Biochemist: The target is an ABM domain-containing protein: MEKVMVYFDMPGVSGEQYDQVWRDLRESGNPTPKGLLHHAAAPTPNSWLVVDVWESEDDFKEFGKTLMPILEKNGFPKGDPVILPLHNMYVSSALHEYESKI

The starting nanobody, numbered sequentially along its chain: EVQLVESGGGLVQPGGSLRLSCAASGFTSSIHTTAWFRQAPGKEREGVSGIVTYIDYTYYADSVKGRFTISSDNAKNTVYLQMNSLRPEDTAVYYCARVDGFQFQMFNPEEYDYWGKGTLVTVSS

Co-folded model of the target and the binder:
């Protein structure tokens, strides 16, 4: 199985909308998506940017089914993910000190 | 040139079945959302069913759940709507609509970029 990098750039999405998605996921029993190896998110001037690494494309697809009703509920307009084969990833041991807000 | 062409409409008696087809041509993205809308005379256009093809996620209006089934044949670039147990209130012009990527507001017609011309379904005794 090939790991994938998934890039989302979502115009008009706010940080509060993004944070609410994670709260809804936790409440639905999906606090840690299966196969999600890395998740990073940040605002841009006019969008919300997410970069993920997944164990497989199939894991990403399965999570997409869980995510669809949650994104609809939270008013997300659309997403056009770019899905790329992962070529390289460096993970520093220093990151074990960083506590996620999820 | 991108195109969506509906087919399969016609006259059918109550309780009958029809299969609508939405054939797509000229599109380059394989990840898309396709939905069926319908509009009866004097009524607003309403969503019927939709599919996000990449993940095979399907959605149905409450009024058609259990009677209609949406599916895709990606090799033919075609989305189907199987309509069973048809009722007179299903009489409408049926439109297919498409947008690239994932559409999270499945039944908001303003979110769809491409539209077919429609196919008429008449359910009458």
């Amino acid at each position: 199985m090939e790991k994938v990098m998934v890039y989302f750039d979502m115009p008009g999405v706010s940080g509060e909308q993004y944070d609410q998605v994670w709260r809804d996921l936790r409440e639905s029993g999906n606090p840690t998506p299966k196969g999600l190896l890395h998740h990073a998110a940040a605002p841009t001037p006019n969008s919300w940017l997410v970069v993920d690494v997944w164990e497989s494309e199939d894991d990403f697809k399965e999570f997409g089914k869980t995510l669809m009703p949650i994104l609809e509920k939270n008013g997300f307009p659309k997403g056009d993910p770019v899905i790329l084969p992962l070529h390289n990833m460096y993970v520093s041991s220093a990151l074990h000190e960083y506590e996620s807000k999820i | 040139e991108v195109q969506l062409v509906e087919s399969g409409g016609g006259l059918v008696q109550p309780g009958g079945s029809l299969r609508l087809s939405c054939a797509a041509s000229g599109f380059t993205s394989s990840i898309h959302t396709t939905a069926w809308f319908r509009q009866a005379p004097g009524k607003e256009r309403e969503g019927v069913s939709g599919i996000v093809t990449y993940i095979d996620y399907t959605y149905y209006a409450d009024s058609v759940k259990g009677r209609f089934t949406i599916s895709s044949d990606n090799a033919k670039n075609t989305v189907y709507l199987q309509m069973n147990s048809l009722r007179p209130e299903d009489t409408a012009v049926y439109y297919c609509a498409r947008v690239d990527g994932f559409q999270f507001q499945m039944f908001n017609p303003e979110e769809y970029d491409y539209w077919g011309k429609g196919t008429l379904v008449t359910v009458s005794s």

Structural biologist: Every structure and outcome here is a computed prediction, with no binding measurements behind it.

Biochemist: The first trial swaps Tyr57Val and Tyr59Phe in the nanobody's CDR2. What do those tyrosines touch?

Structural biologist: Tyr57 lies against the target's helical Lys65, Met68 and Pro69, while Tyr59 grazes its Glu72. Predicted affinity falls sharply, and no reliable binding pose emerges. Either swap could be responsible, so the starting design remains our reference, the best so far.

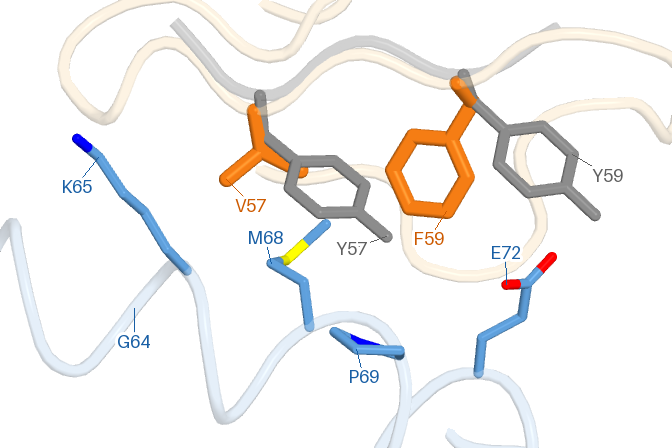
Tyr57Val and Tyr59Phe near target Lys65, Met68, Pro69 and Glu72, with old side chains gray, new ones orange and target residues blue. Only one of the repeated predictions is pictured each time, with dashes for its possible hydrogen bonds; only those that persist from model to model count as bonds in the text.

Biochemist: What about Ile31Val in CDR1 with Ile55Lys in CDR2?

Structural biologist: Ile31 only brushes target Ile83, whereas Ile55 sits on the helix at Lys61, Gly64, Lys65 and Met68. The pair is predicted to weaken binding greatly, leaving the pose uncertain. A positive charge between two target lysines may be repelled, though the swaps aren't separated.

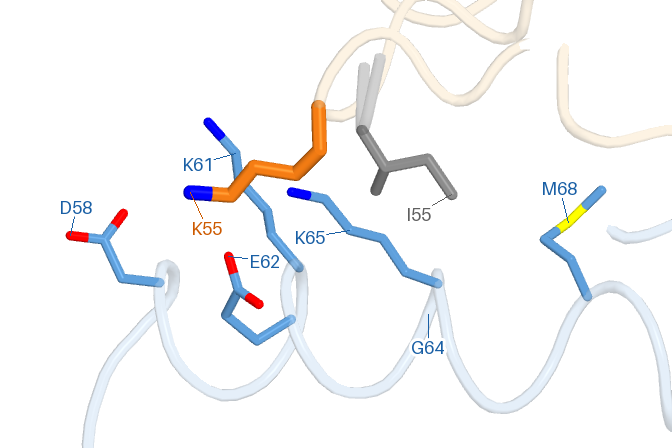
Ile55Lys, overlaid on the reference pose, near target Lys61, Gly64, Lys65 and Met68.

Biochemist: And Tyr54Phe in CDR2 with Glu111Asp in CDR3?

Structural biologist: Tyr54 hydrogen-bonds to target Glu57 and rests against it, Phe60, Lys61 and Ile83; Glu111 makes no lasting contact. Predicted affinity is essentially unchanged. Phe54 loses the hydrogen bond but keeps the packing, suggesting the ring matters more than the hydroxyl. We keep the reference.

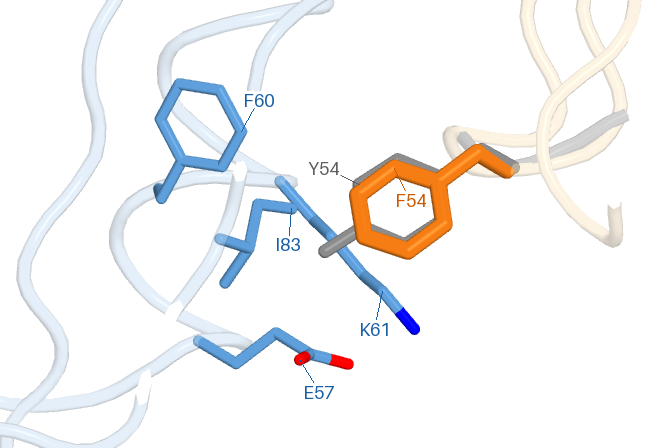
Tyr54Phe beside target Glu57, Phe60, Lys61 and Ile83.

Biochemist: What does Ile55Val do alone, on the helix between target Lys61 and Met68?

Structural biologist: The modelled interface deteriorates. Valine keeps three partners but misses target Lys65. That contact also disappears harmlessly in the previous trial, so reduced hydrophobic bulk may be the better explanation.

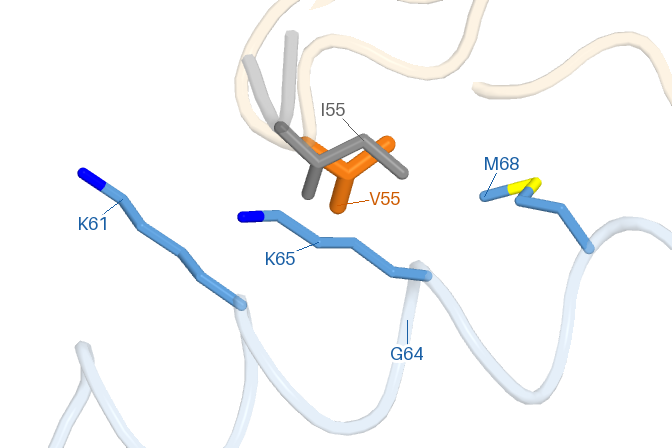
Ile55Val against target Lys61, Gly64, Lys65 and Met68.

Biochemist: In CDR3, what happens with Gln105Ala?

Structural biologist: Gln105 hydrogen-bonds to the backbone of target Glu72 and Phe76, where the helix gives way to a loop. The predicted effect is negative. Alanine makes no stable contact, and although binder Val99 now meets target Lys78, that apparently cannot replace a polar anchor.

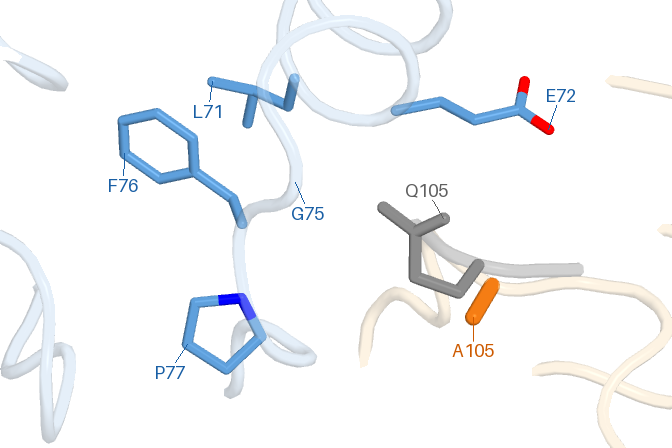
Gln105Ala near target Glu72, Gly75 and Phe76.

Biochemist: Suppose Tyr57Met comes with Gly101Pro in CDR3.

Structural biologist: Tyr57 covers the target helix around Met68, and Gly101 skims the loop at Gly79 and Asp80. Predicted affinity drops steeply, with no trustworthy pose. Proline could constrain CDR3 awkwardly, but the methionine may be as much to blame.

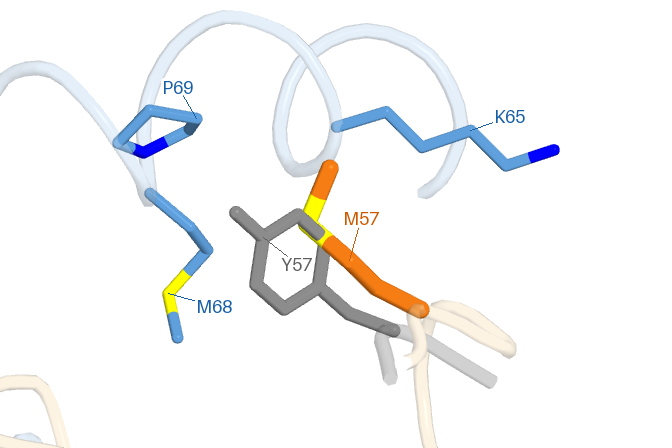
Tyr57Met beside target Lys65, Met68 and Pro69.

Biochemist: How about Tyr54Asn with Tyr57Leu?

Structural biologist: These rings lie at separate spots, Tyr54 by target Phe60 and Tyr57 by Pro69. The predicted effect is strongly negative, and the model cannot place the nanobody reliably. Giving up two broad packing surfaces at once may cost too much.

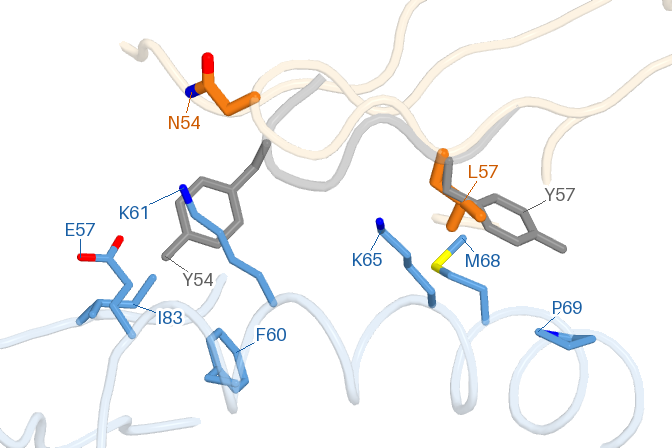
Tyr54Asn and Tyr57Leu, overlaid on the reference pose, near target Glu57, Phe60, Met68 and Pro69.

Biochemist: And Ile31Val with Tyr57Asp?

Structural biologist: Ile31 is marginal, by target Ile83, while Tyr57 leans on Lys65, Met68 and Pro69. The modelled interface deteriorates badly, without a dependable pose. Aspartate may be costly to bury against methionine and proline, although Ile31Val could contribute.

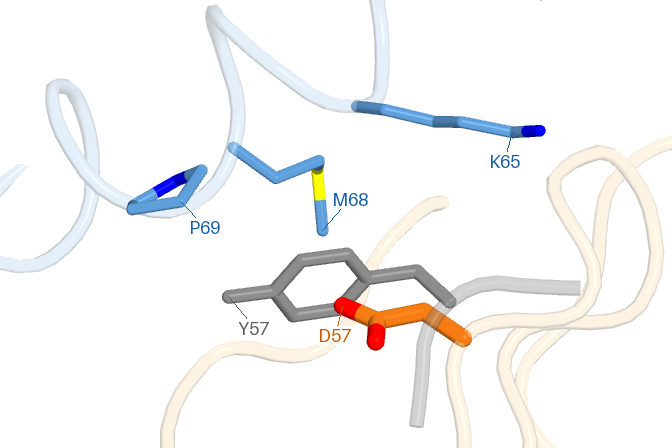
Tyr57Asp near target Lys65, Met68 and Pro69.

Biochemist: Where does Phe104Leu act?

Structural biologist: In CDR3, where Phe104 nestles between the target's helical Met68 and Leu71 and its loop from Phe76 to Gly79. The swap is predicted to weaken binding. Leucine loses target Pro77 and Gly79, and binder Gln105 loses its bond to Glu72. Despite new contacts elsewhere, leucine probably fills this hollow less well than a ring.

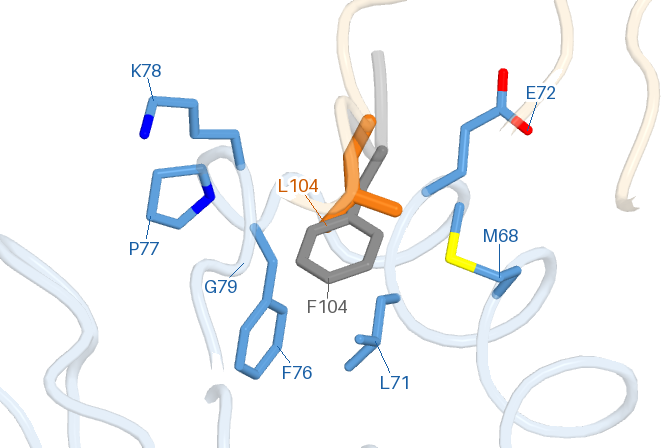
Phe104Leu among target Met68, Leu71, Phe76, Pro77 and Gly79.

Biochemist: What comes of Ile55Tyr with Gln103Phe?

Structural biologist: Ile55 sits over target Gly64 and its neighbours; CDR3's Gln103 just brushes Met68, Pro77 and Lys78. The predicted effect is neutral. Tyr55 retains target Lys61, Gly64 and Met68, Phe103 leans on Lys78, and Tyr57 gains a hydrogen bond to Glu72. Binder Phe104 and Gln105 shed contacts, so gains and losses may cancel. Neither swap is kept.

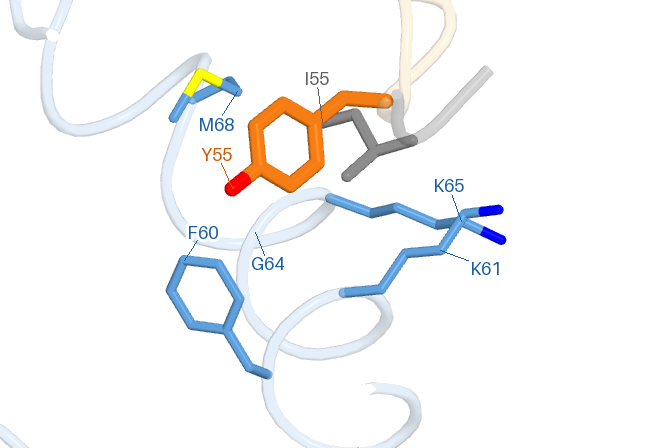
Ile55Tyr beside target Lys61, Gly64, Lys65 and Met68.

Biochemist: And Val52Glu in CDR2 with Gly101Leu?

Structural biologist: Both original residues are peripheral, Val52 near target Met68 and Gly101 near Gly79 and Asp80. Predicted affinity holds steady. Glu52 now contacts Met68, and Leu101 reaches Lys78 and Asp80. There seems to be room for larger side chains but no net reward, so the reference stands.

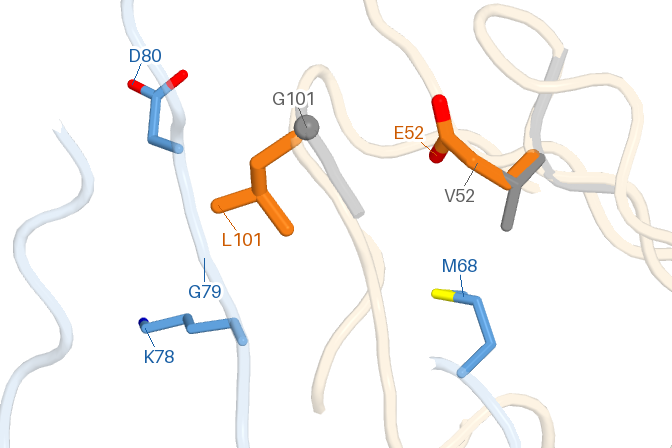
Val52Glu and Gly101Leu near target Met68, Lys78, Gly79 and Asp80.

Biochemist: Within CDR3, what about Phe102Asn and Asp113Glu?

Structural biologist: Phe102 touches target Met68 and Pro81 and shares a backbone hydrogen bond with Gly79; Asp113 grazes Lys78. The modelled interface is about as good as before, and we keep neither. Asn102 preserves that bond and adds others to Gly79 and Asp80, perhaps offsetting the lost ring. Glu113 makes no lasting contact.

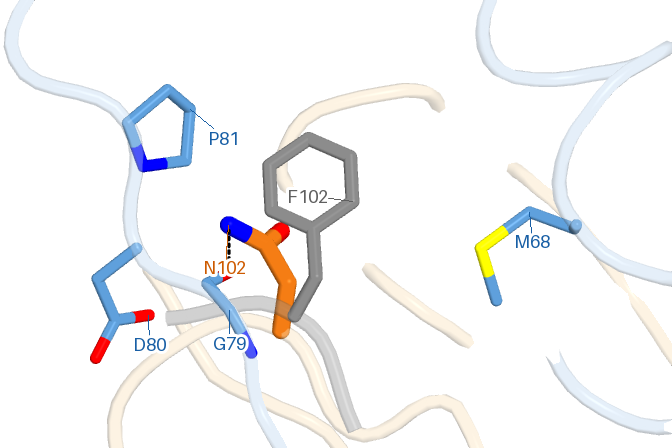
Phe102Asn beside target Met68, Gly79, Asp80 and Pro81.

Biochemist: Now take Tyr57Lys with Gln103Ser.

Structural biologist: Tyr57 rests on target Lys65, Met68 and Pro69, and Gln103 lies loosely near Lys78. Predicted affinity hardly moves, so the reference stays. Lys57 has no stable partner and Ser103 remains marginal, while binder Asp113 forms a salt bridge with target Lys78. The ring at 57 therefore seems dispensable in this combination; the contacts don't clearly explain why.

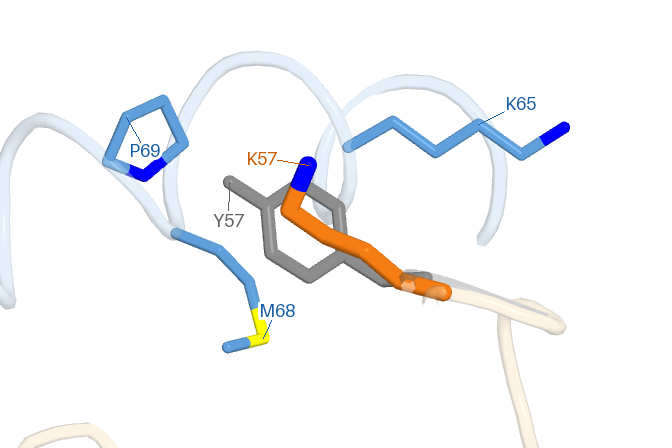
Tyr57Lys near target Lys65, Met68 and Pro69.

Biochemist: What do Phe104Tyr and Met106Leu do together?

Structural biologist: Phe104 occupies the hollow between the target's helix and loop, and Met106, also in CDR3, has no consistent contact. The modelled interface improves, making this the new reference. Tyr104 keeps all the ring's partners and Leu106 reaches target Met68. Binder Val52 also meets Met68, while Val99 and the Asp100 backbone engage Lys78. CDR3 may be seated more snugly, but neither swap can be credited alone.

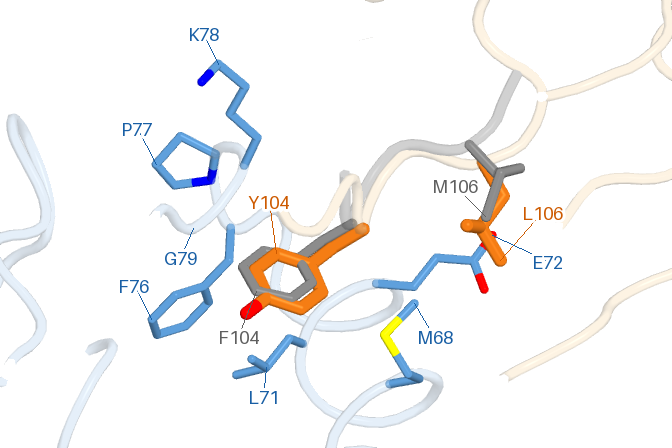
Phe104Tyr and Met106Leu near target Met68, Leu71, Phe76 and Lys78.

Biochemist: From there, how does Tyr104Val fare?

Structural biologist: Tyr104 spans target Met68, Leu71 and Phe76 through Gly79. Predicted affinity falls. Valine picks up Glu72 but loses Met68, Lys78 and Gly79, and binder Gln105 again loses its Glu72 bond. As with leucine, a smaller aliphatic group seems unable to bridge helix and loop fully.

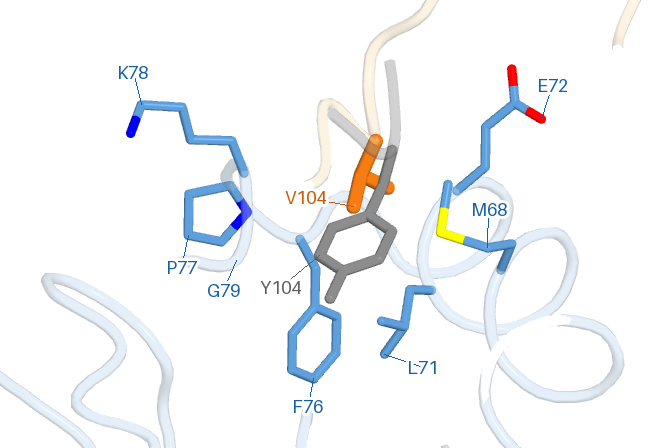
Tyr104Val among target Met68, Leu71, Glu72, Phe76 and Lys78.

Biochemist: And Phe102Trp?

Structural biologist: In this reference, Phe102 rests on target Pro81 and bonds to the Gly79 backbone. The swap is predicted to weaken binding. Tryptophan keeps both and adds Phe60 and Gly64, but binder Val52 lets go of target Met68, and Gln105 of Gly75. The bulkier ring may nudge its neighbours out of place.

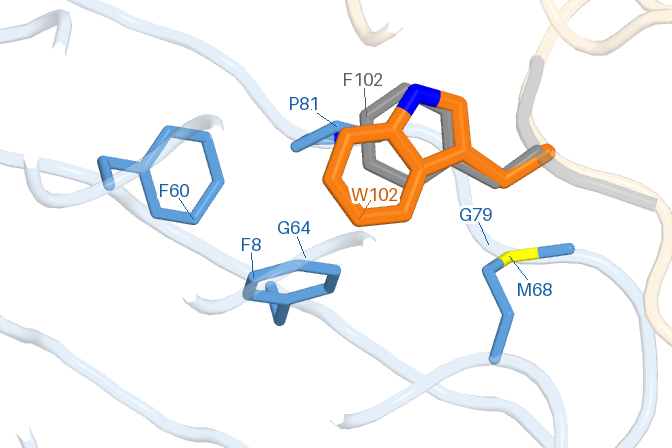
Phe102Trp beside target Phe60, Gly64, Gly79 and Pro81.

Biochemist: What does Tyr57Asn do by itself?

Structural biologist: Tyr57 here contacts target Lys65 and Met68. The predicted effect is strongly negative, with no credible pose. This swap stands alone, so the position does matter. A short polar group may suit this surface poorly, though lost packing cannot be the whole explanation, given the lysine variant.

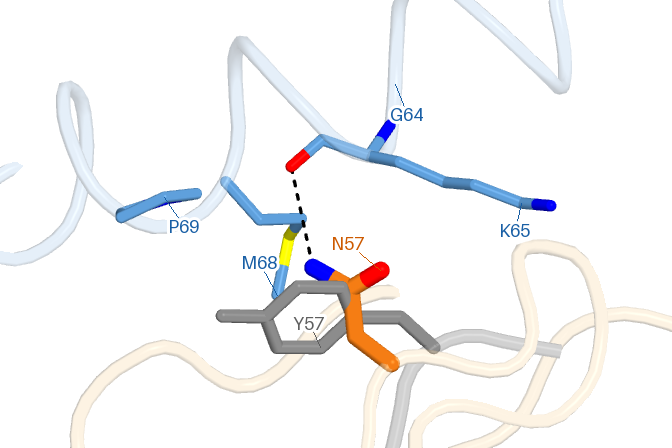
Tyr57Asn near target Lys65, Met68 and Pro69.

Biochemist: What about Leu106Asn, where leucine touches target Met68?

Structural biologist: Predicted affinity plunges. Asparagine finds no stable partner, binder Val99 and Asp100 release target Lys78, and Tyr104 loses Pro77. A hydrophobic group here probably helps hold CDR3 in position.

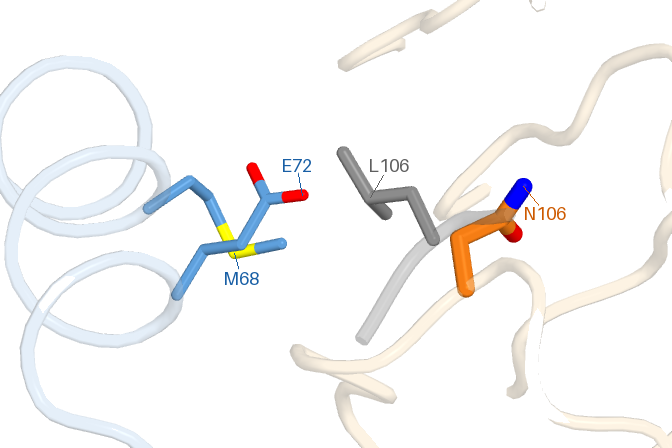
Leu106Asn near target Met68 and Glu72.

Biochemist: And Leu106Tyr, at that same contact with target Met68?

Structural biologist: This swap is predicted to strengthen binding, and we keep it. Tyrosine holds on to Met68 and extends to Glu72. Its ring plausibly covers more of the helix, with a hydroxyl suited to the polar edge.

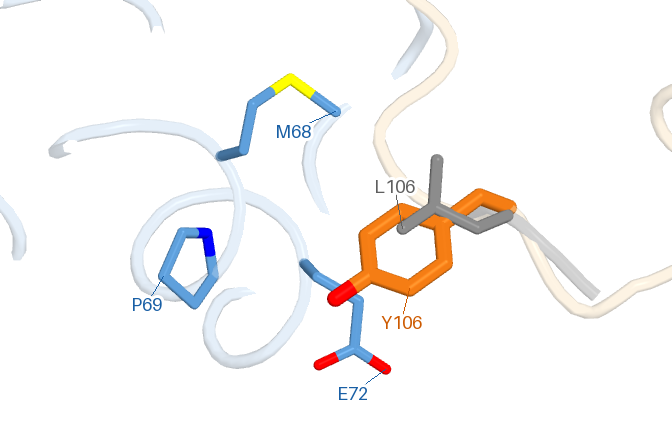
Leu106Tyr against target Met68, Pro69 and Glu72.

Biochemist: Which design comes out best overall?

Structural biologist: The one carrying Phe104Tyr and Met106Tyr, the latter reached by way of leucine. Its modelled interface is confidently placed and greatly improved over the start.

Its sequence is: EVQLVESGGGLVQPGGSLRLSCAASGFTSSIHTTAWFRQAPGKEREGVSGIVTYIDYTYYADSVKGRFTISSDNAKNTVYLQMNSLRPEDTAVYYCARVDGFQYQYFNPEEYDYWGKGTLVTVSS

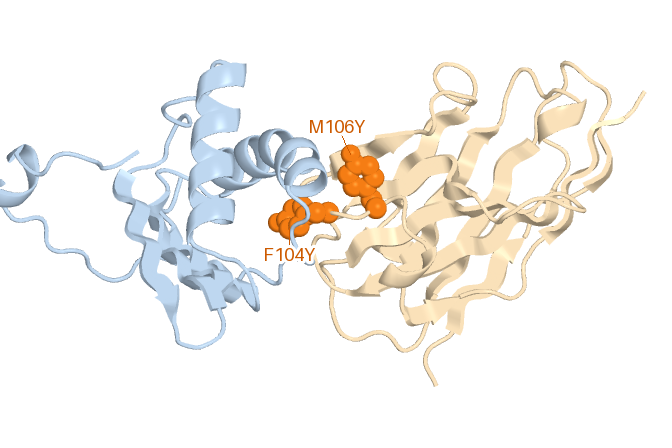
The final complex, with the target pale blue, the nanobody pale orange and side chains that differ from the start as orange spheres.

Biochemist: So what does this target want from a binder?

Structural biologist: The predictions favor hydrophobic cover around its Met68, plus backbone hydrogen bonds along its loop from Phe76 to Gly79. In CDR3, that means an aromatic ring at 104 between helix and loop, glutamine at 105 to bond with the target backbone, and a large hydrophobic group at 106, with tyrosine the best tried. Position 102 pairs with target Gly79 through its backbone and appears to accept phenylalanine or asparagine.

In CDR2, they favor a ring at 54, a hydrophobic side chain at least as large as isoleucine at 55, and tyrosine at 57, where lysine is tolerated only in the one pairing tried.

They argue against leucine or valine at 104, alanine at 105, valine at 55, asparagine at 57 or 106, and tryptophan at 102. Lysine at 55, proline at 101 and aspartate at 57 are suspect too, though each appears only alongside another swap.